# Redesigning an antibody Fv against UPF0102 protein CLV25_10525

The target is UPF0102 protein CLV25_10525 from Rikenellaceae.

Target sequence: MNELGAKGEELAILYLRTNGFKVLFTNWRYGHKEVDIIAEKNNVLHFVEVKARSQFYLDEPKLAVVRKKQNNIIIAADAFMQQRNDGREASFDIVSIVFYKNHHELEFIENAFEPNF

Starting Fv, heavy chain (HC) and light chain (LC), each numbered sequentially from its first residue: VH: EVQLVESGGGLVQPGGSLRLSCVASGLTFSDSIDSWVRQAPGKGLEWVSAIIGKATLTYYSDSVKGRFTISRDSSMNTLYLQMDSLRVEDTAVYFCARLGLKEDENGQTLAIFLEYWGQGTLVTVSS VL: QSVVTQPPSVSAAPGQKVTISCSGGSFSSFGGGISWYQQLPGTAPKLLIYDNNKRPSGIPDRFSGSKSGTSATLDITGLQTGDEADYYCGTFELNFISTVFGGGTKLTVL

Backbone model:
Amino acid sequence: MNELGAKGEELAILYLRTNGFKVLFTNWRYGHKEVDIIAEKNNVLHFVEVKARSQFYLDEPKLAVVRKKQNNIIIAADAFMQQRNDGREASFDIVSIVFYKNHHELEFIENAFEPNF
Amino acid sequence: EVQLVESGGGLVQPGGSLRLSCVASGLTFSDSIDSWVRQAPGKGLEWVSAIIGKATLTYYSDSVKGRFTISRDSSMNTLYLQMDSLRVEDTAVYFCARLGLKEDENGQTLAIFLEYWGQGTLVTVSS
Amino acid sequence: QSVVTQPPSVSAAPGQKVTISCSGGSFSSFGGGISWYQQLPGTAPKLLIYDNNKRPSGIPDRFSGSKSGTSATLDITGLQTGDEADYYCGTFELNFISTVFGGGTKLTVL
Repeated sequence: MNELGAKGEELAILYLRTNGFKVLFTNWRYGHKEVDIIAEKNNVLHFVEVKARSQFYLDEPKLAVVRKKQNNIIIAADAFMQQRNDGREASFDIVSIVFYKNHHELEFIENAFEPNF
Repeated sequence: EVQLVESGGGLVQPGGSLRLSCVASGLTFSDSIDSWVRQAPGKGLEWVSAIIGKATLTYYSDSVKGRFTISRDSSMNTLYLQMDSLRVEDTAVYFCARLGLKEDENGQTLAIFLEYWGQGTLVTVSS
Repeated sequence: QSVVTQPPSVSAAPGQKVTISCSGGSFSSFGGGISWYQQLPGTAPKLLIYDNNKRPSGIPDRFSGSKSGTSATLDITGLQTGDEADYYCGTFELNFISTVFGGGTKLTVL
């Protein structure tokens, strides 16, 4: 998964840069929490999770595990913005990549999840 | 200043193999996007294969997948195309090319294009 | 998997202007912009235009490009006999890390 994740991140960065995003940080950490990509576009901060898998992946993680990871990203994003006194709007995005033998398919989902109060 | 020089072309029978090399000066083949493009006699340009990143991702056109293998050796500053199971329709001049990536002045968009081209090496597949 | 279409040939007299079109259905501005390549007889292609309308160093301003929607054009003004060549448009497709070329346009200067 580290190798596949690294390949996915490389492609996500290329996608974002060709789509008008400025990549600010990769693998930004807050304690044990991590944001894969922090980018900006049109004065909005984008906190991007990269999901990379092979075409032979049969099952998705349970919803509780997905929600926990999303909450960790939200906590890290809040810390990022507070540390910088940054009042910009935040968007929490997903880049989903499926690797096939000779190509990949990339889906970009803006505002894929939102903070809960 | 930048120069790409292909070699390894020649005459080969159908079913045969060749390995093309592209040696660079003024740039390196280590963490970039590089490709092979071919042109059959009297025909247009056809993308063949590309390699991206630290040589961990490789891509092929449908016409060559399973038969051709792109690779590079950063210590020799060389891009390769191993061509196996050659067919008459693989007859072409083969160019190696470096993709350029350039941001606009505001850093907001990334342009992608074939910035540098070699002179080409001819592959003829004939019985 | 995009198909990119160019007219197979165009011609004009020295000093005139010619326009070469390039269109593709679903290829979009998301592919790093449109590029144009000149291939003089017996030579390798050379980058002429990148990012729709930008010229690399050494390309004279009588070559210009533009893009509107899924269509792009290369304009060549003040035609010279040395401009007689094949011209290709290209765009980048992220899913295959590939360049998709138009079929090429042969320019004849009469």

Every structure here is a computer model, and every change in binding is a prediction from scoring such models, not a measurement.

## Round 1: HC Y59W and HC E103R

Y59 sits in CDR-H2, where it packs against the target's H103 and H104 and hydrogen-bonds to H104. E103, in CDR-H3, forms a salt bridge with the target's R17. This round changes both: Y59 becomes tryptophan and E103 becomes arginine.

Computed binding goes down sharply, so the starting design remains the baseline. The model no longer settles on a trustworthy interface, and there are no new contacts to read. A likely contributor is E103R, which swaps an attraction to R17 for a repulsion between two positive charges. The share owed to Y59W can't be separated.

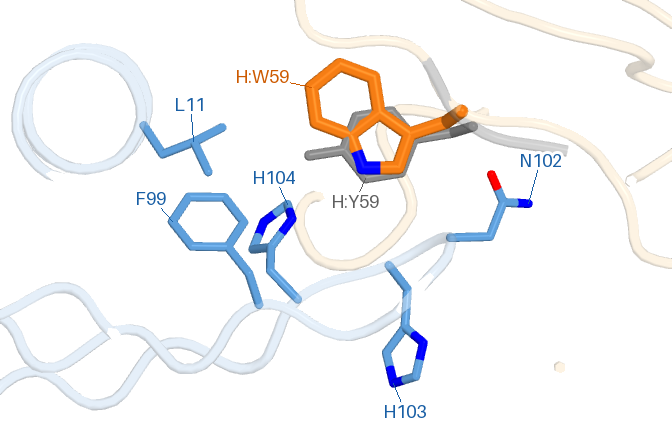
HC Y59W, with the old side chain in gray, the new one in orange and the target's L11, F99, N102, H103 and H104 in blue. These views use one predicted model apiece and draw its polar contacts as dashes; the discussion ignores those that don't recur across predictions.

## Round 2: HC T56I and HC I112W

T56, in CDR-H2, only grazes the target's K7. I112, in CDR-H3, rests against T18. The mutations make T56 an isoleucine and I112 a much larger tryptophan.

The outcome is another steep fall in computed binding, and the baseline stays put. Again the model is unsure how the two proteins meet. Tryptophan may simply be too bulky for the space beside T18, but with two mutations made together this is only a guess.

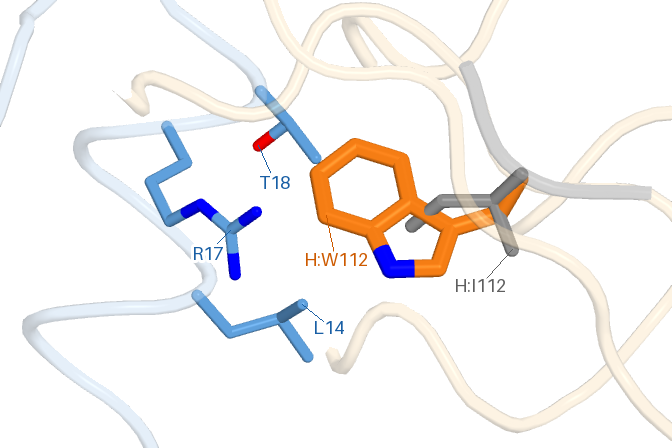
HC I112W laid onto the earlier design's pose, near the target's L14, R17 and T18.

## Round 3: LC F30K

F30 lies in CDR-L1 and has no steady contact with the target. The mutation replaces its aromatic ring with a positively charged lysine.

Computed binding stays about level, and the baseline is kept. K30 finds no steady partner either, which fits the flat result: a side chain that isn't engaged has little to lose.

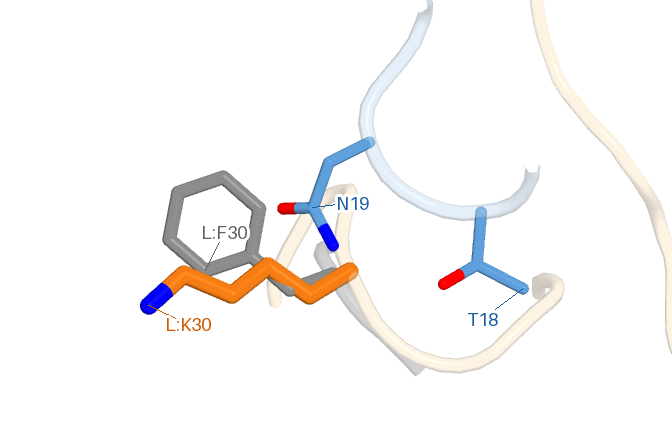
LC F30K, with the target's T18 and N19.

## Round 4: HC G53T and HC L101I

G53, in CDR-H2, brushes E10 of the target; L101, in CDR-H3, brushes L14. Here G53 becomes threonine and L101 becomes isoleucine, a side chain of the same size but a different shape.

Computed binding drops a long way, and the baseline is unchanged. No dependable pose emerges. The old contacts are too light to explain so large a loss, and nothing shows which mutation matters more.

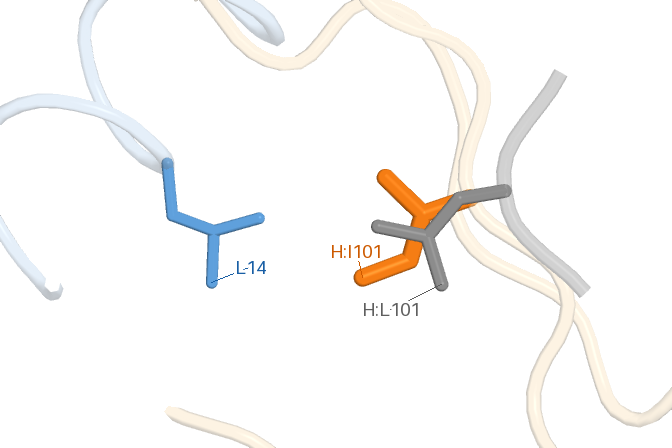
HC L101I laid onto the earlier design's pose, near the target's L14.

## Round 5: HC I52M and HC D104T

I52, in CDR-H2, lightly touches the target's E10, L11 and L14. D104, in CDR-H3, has no steady contact. The mutations turn I52 into methionine and D104 into threonine.

Computed binding goes up, and this double mutant becomes the new baseline. M52 now packs firmly against E10, L11 and L14, while T104 still contacts nothing steadily. On the light chain, F92 gains packing on L14 and I97 on L11. Methionine's longer greasy side chain probably suits the two leucines better, although D104T could contribute in a way the contacts don't show.

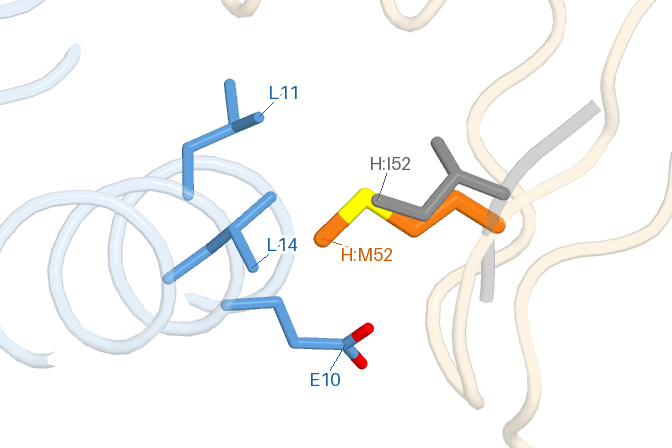
HC I52M, with the target's E10, L11 and L14.

## Round 6: HC A55G

A55, in CDR-H2, packs against A6 and K7 of the target, and its backbone hydrogen-bonds to E10. Glycine removes its only side-chain carbon.

Computed binding goes down, and the round 5 design remains the baseline. G55 keeps no steady contact, and LC I97 also loses its packing on L11. The mutation stands alone, so the loss belongs to it; the missing methyl group and glycine's extra flexibility are the likely reasons.

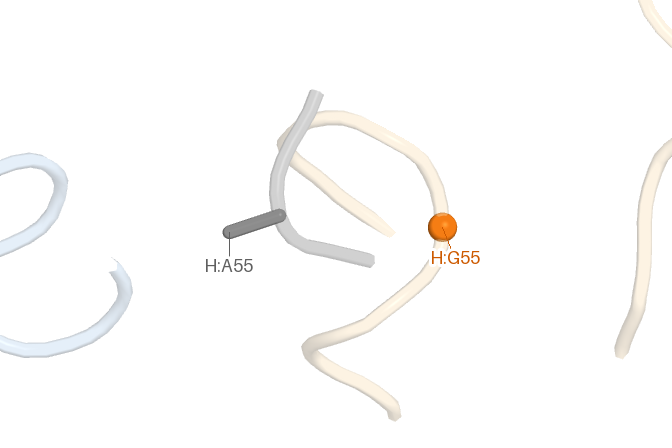
HC A55G, with the old binder laid onto the new pose; no target residue is close enough to be drawn.

## Round 7: HC G53S and LC G31F

G53 still only grazes E10. In CDR-L1, G31 has a similarly light touch on the target's T18. The mutations are G53 to serine and G31 to phenylalanine.

This pair lowers computed binding, and the baseline holds. Yet both new residues gain contacts: S53 hydrogen-bonds to E10, and F31 packs against Y15 and T18. Meanwhile HC A55 loses its packing on A6. Perhaps the added bulk shifts the fit elsewhere, but the contacts don't settle it.

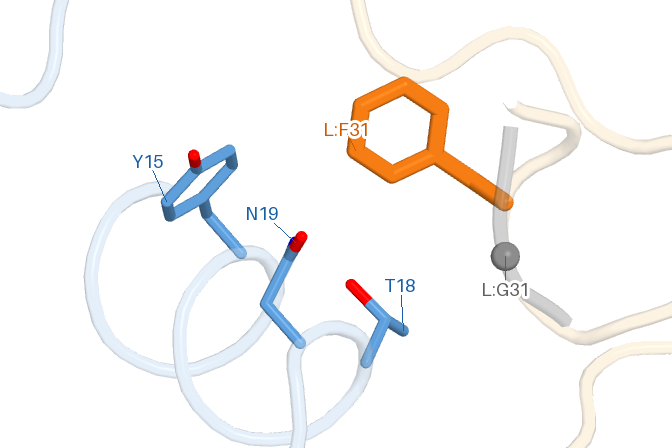
LC G31F, with the target's Y15, T18 and N19.

## Round 8: HC T109G and HC L110D

These neighbors sit in CDR-H3. T109 lightly touches R17, T18 and G20. L110 shares a backbone-to-backbone hydrogen bond with R17 and packs against R17 and T18. T109 becomes glycine, and L110 becomes a negatively charged aspartate.

Computed binding rises, and the pair is carried forward as the new baseline. D110 keeps the backbone bond and the packing on R17, and adds a salt bridge to it. The older salt bridge from HC E103 disappears, while HC I33 and HC L101 gain packing on L14. Placing an acid beside the positively charged R17 is the plausible benefit, though T109G may share in it.

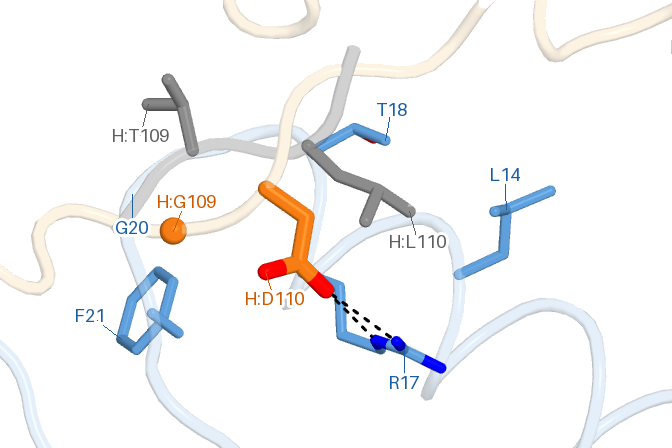
HC L110D and T109G, with the target's L14, R17, T18, G20 and F21.

## Round 9: HC A55V and LC G31V

A55 packs against A6 and K7, with its backbone bonded to E10; LC G31 skims T18. Both become valine.

Computed binding is essentially unchanged, so the round 8 design stays as the baseline. V55 packs against A6, K7 and E10 but no longer shows the backbone bond to E10, and V31 now packs against T18. Gains and losses may roughly cancel.

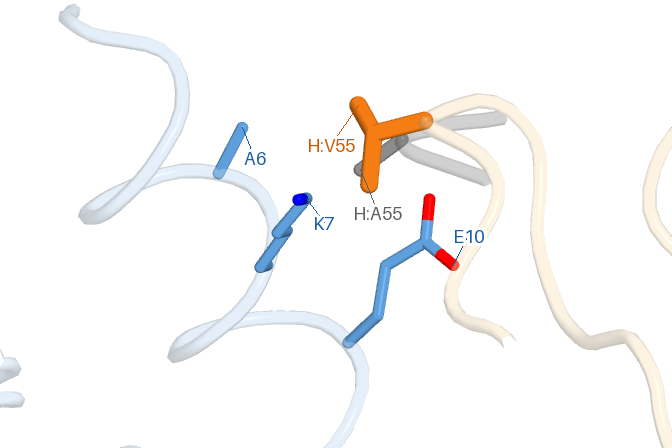
HC A55V, with the target's A6, K7 and E10.

## Round 10: LC G32P

G32, in CDR-L1, makes slight contact with T18. Proline puts a rigid ring in place of the most flexible residue.

Computed binding goes down, and the baseline stands. P32 has no steady contact, and HC L101 loses its packing on L14. Proline's stiffness may disturb the loop, since so light an original contact seems too little to account for the drop.

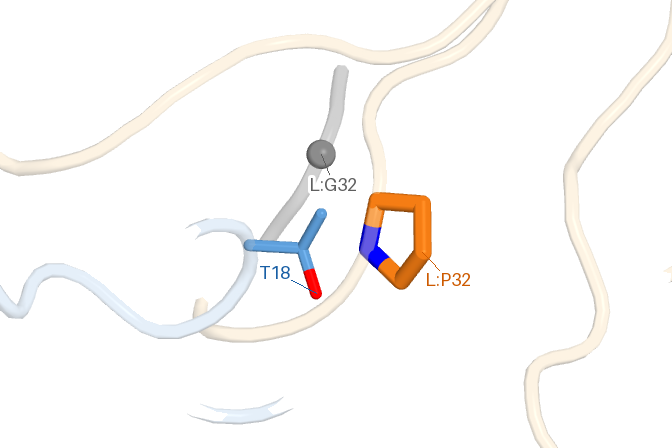
LC G32P, with the target's T18.

## Round 11: HC M52K

M52, gained in round 5, packs against E10, L11 and L14. Lysine is similarly long but carries a positive charge.

Computed binding collapses, and the baseline is kept. The model offers no reliable interface. Lysine might have been expected to pair with E10, but the likelier story is that a charge sits poorly against L11 and L14.

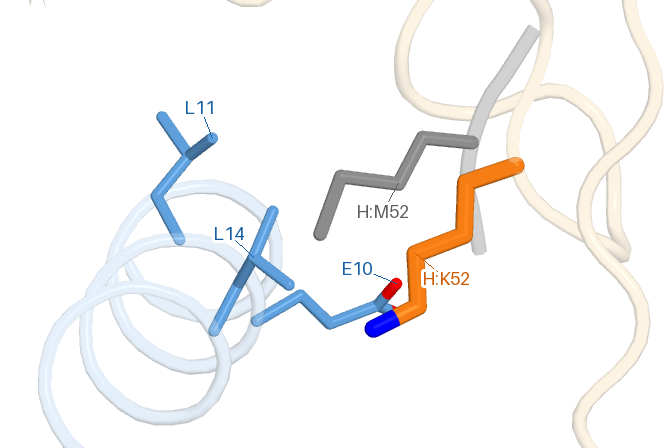
HC M52K laid onto the earlier design's pose, near the target's E10, L11 and L14.

## Round 12: HC L101Y and LC G32H

L101 now packs against L14 and R17, and LC G32 still just touches T18. The mutations make L101 a tyrosine and G32 a histidine.

The prediction is weaker binding, and the baseline doesn't move. Y101 holds on to L14 but not R17, while H32 gains packing on T18. Tyrosine's larger, more polar side chain may fit less well here, but G32H could also be to blame.

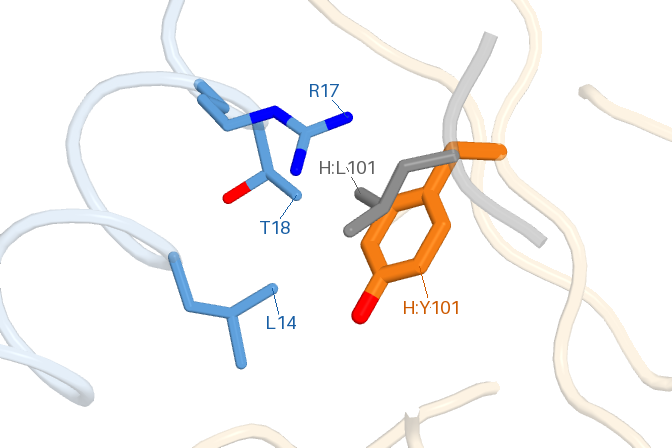
HC L101Y, with the target's L14, R17 and T18.

## Round 13: LC F96R

F96, in CDR-L3, packs against the target's H103. Arginine exchanges the aromatic ring for a long, positively charged chain.

Computed binding goes up, and F96R joins the baseline. R96 still packs against H103. Elsewhere, HC A55 gains packing on E10 and HC Y59 loses its packing on H104. These modest shifts don't clearly explain the gain; arginine's length at least lets it keep the old contact.

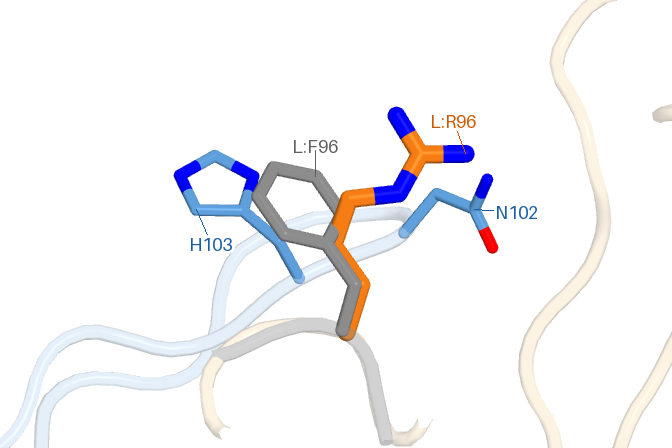
LC F96R, with the target's N102 and H103.

## Round 14: HC G109H and LC L94S

G109, introduced in round 8, lightly touches R17, T18, N19 and G20. L94, in CDR-L3, packs against L14, and its backbone hydrogen-bonds to H104. G109 becomes histidine and L94 becomes serine.

Computed binding falls heavily, leaving the baseline as it was. H109 makes only light contacts, and S94 makes no steady ones. HC Y59 also loses its hydrogen bond to H104, although LC R96 picks up packing on L14 and Y15. Small, polar serine can't replace leucine's greasy contact with L14, a likely part of the loss.

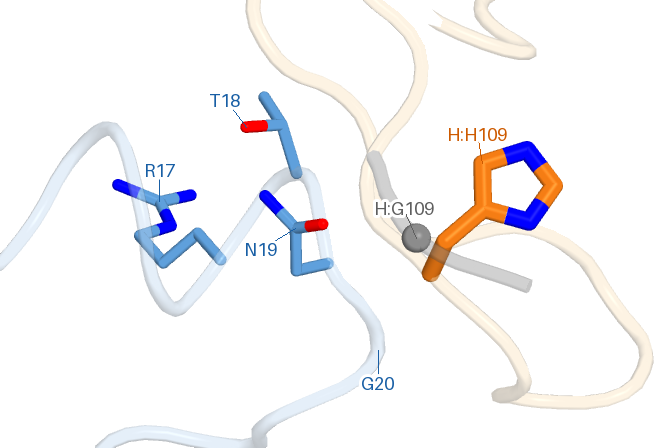
HC G109H, with the target's R17, T18, N19 and G20.

## Round 15: HC G107L and LC L94R

G107, in CDR-H3, just reaches G20. L94 has the same L14 and H104 contacts as before. The mutations are G107 to leucine and L94 to arginine.

Computed binding is about even with the baseline, which is retained. L107 still only skims G20. R94 gives up L14 and H104 but packs against Y15 and hydrogen-bonds to T18, and these new contacts may compensate for the old ones.

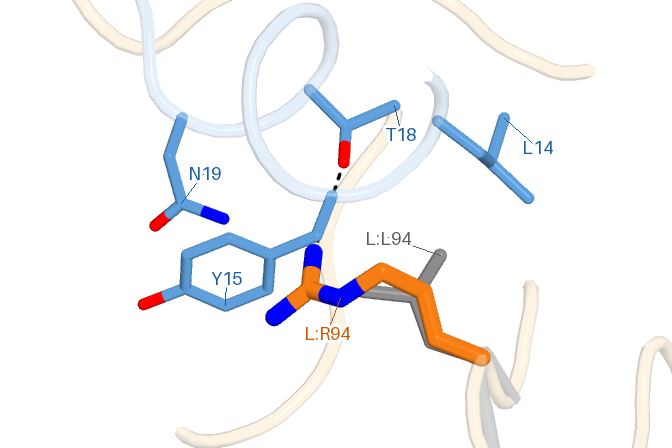
LC L94R, with the target's L14, Y15, T18 and N19.

## Round 16: HC M52V and HC D110Q

M52 packs against E10, L11 and L14. D110 has its salt bridge, backbone bond and packing, all with R17. Valine shortens the first side chain, and glutamine removes the charge from the second.

Computed binding plunges, and the baseline survives. V52 merely grazes E10, and Q110 keeps everything except the salt bridge. HC L101 also loses L14. A shorter reach and a missing charge both plausibly hurt, in unknown proportion.

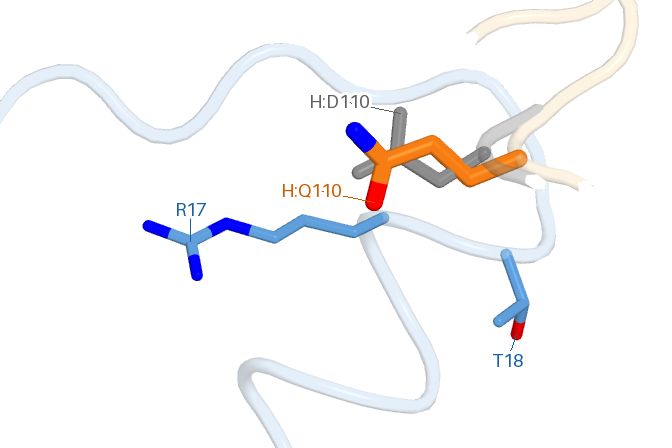
HC D110Q, with the target's R17 and T18.

## Round 17: HC G53R and HC G107E

G53 grazes E10, and G107 grazes G20. The first becomes arginine, the second glutamate.

Computed binding goes down, so the baseline is again unchanged. R53 hydrogen-bonds to E10 through its backbone, and E107 lightly touches N19, G20 and N42. Against that, M52 loses L14, and A55 loses its packing on A6 and E10. The bulk added at 53 may disturb its CDR-H2 neighbors.

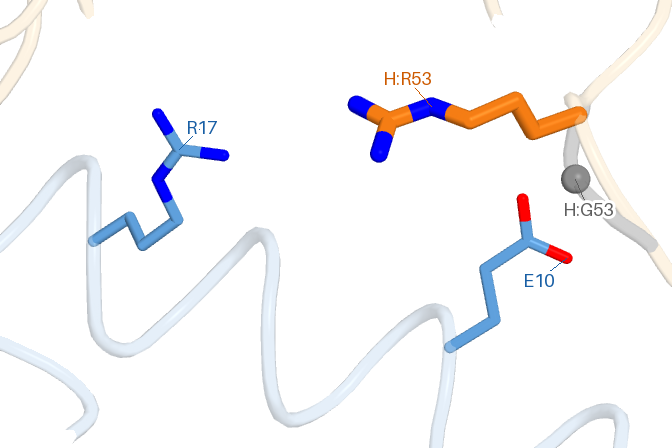
HC G53R, with the target's E10 and R17.

## The best design

The best design is the round 13 baseline, which carries HC I52M, D104T, T109G and L110D together with LC F96R. Its computed binding is far above the starting design's.

Final Fv sequence: VH: EVQLVESGGGLVQPGGSLRLSCVASGLTFSDSIDSWVRQAPGKGLEWVSAIMGKATLTYYSDSVKGRFTISRDSSMNTLYLQMDSLRVEDTAVYFCARLGLKETENGQGDAIFLEYWGQGTLVTVSS VL: QSVVTQPPSVSAAPGQKVTISCSGGSFSSFGGGISWYQQLPGTAPKLLIYDNNKRPSGIPDRFSGSKSGTSATLDITGLQTGDEADYYCGTFELNRISTVFGGGTKLTVL

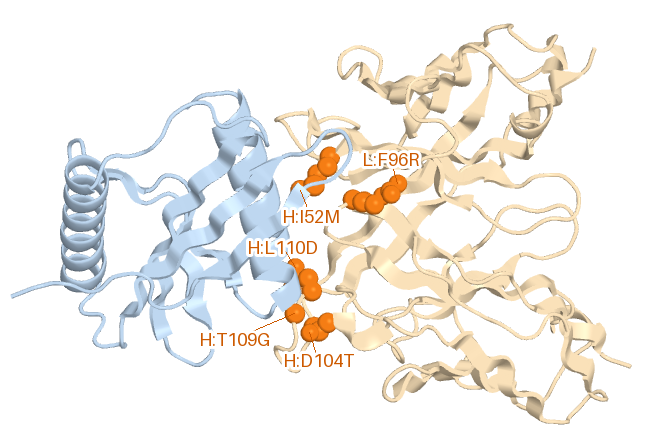
The whole final complex, with the target in pale blue, the binder in pale orange and the side chains that differ from the start as orange spheres.

## What this target wants from a binder

The predictions favor a long, uncharged, greasy side chain at HC 52, facing L11 and L14. Methionine does well there; lysine alone fails badly, and valine fails in a pair. HC 101 also seems to prefer leucine, though isoleucine and tyrosine were each tried only alongside another mutation.

Beside R17, the predictions favor an acid at HC 110. Aspartate arrives in a successful pair and glutamine in a failing one, so the support is good but not isolated. Positive charge facing R17 looks risky.

HC 55 needs a small side chain: alanine works, glycine costs binding, and valine appears tolerable. Its neighbor G53 is best left alone, since threonine, serine and arginine all came in losing pairs, even when they gained a contact with E10.

Near H103 and H104, LC 96 favors arginine over phenylalanine. LC 94 suits leucine, and arginine may substitute, but serine looks poor. HC Y59 and I112 are also best kept, with the caution that their only replacements, both tryptophan, were tested in pairs. In CDR-L1, G32 is worth keeping, as proline lowers computed binding by itself.

The broader lesson is that a new contact isn't automatically a gain: it has to come without loosening the packing around L11 and L14 or the hold on R17.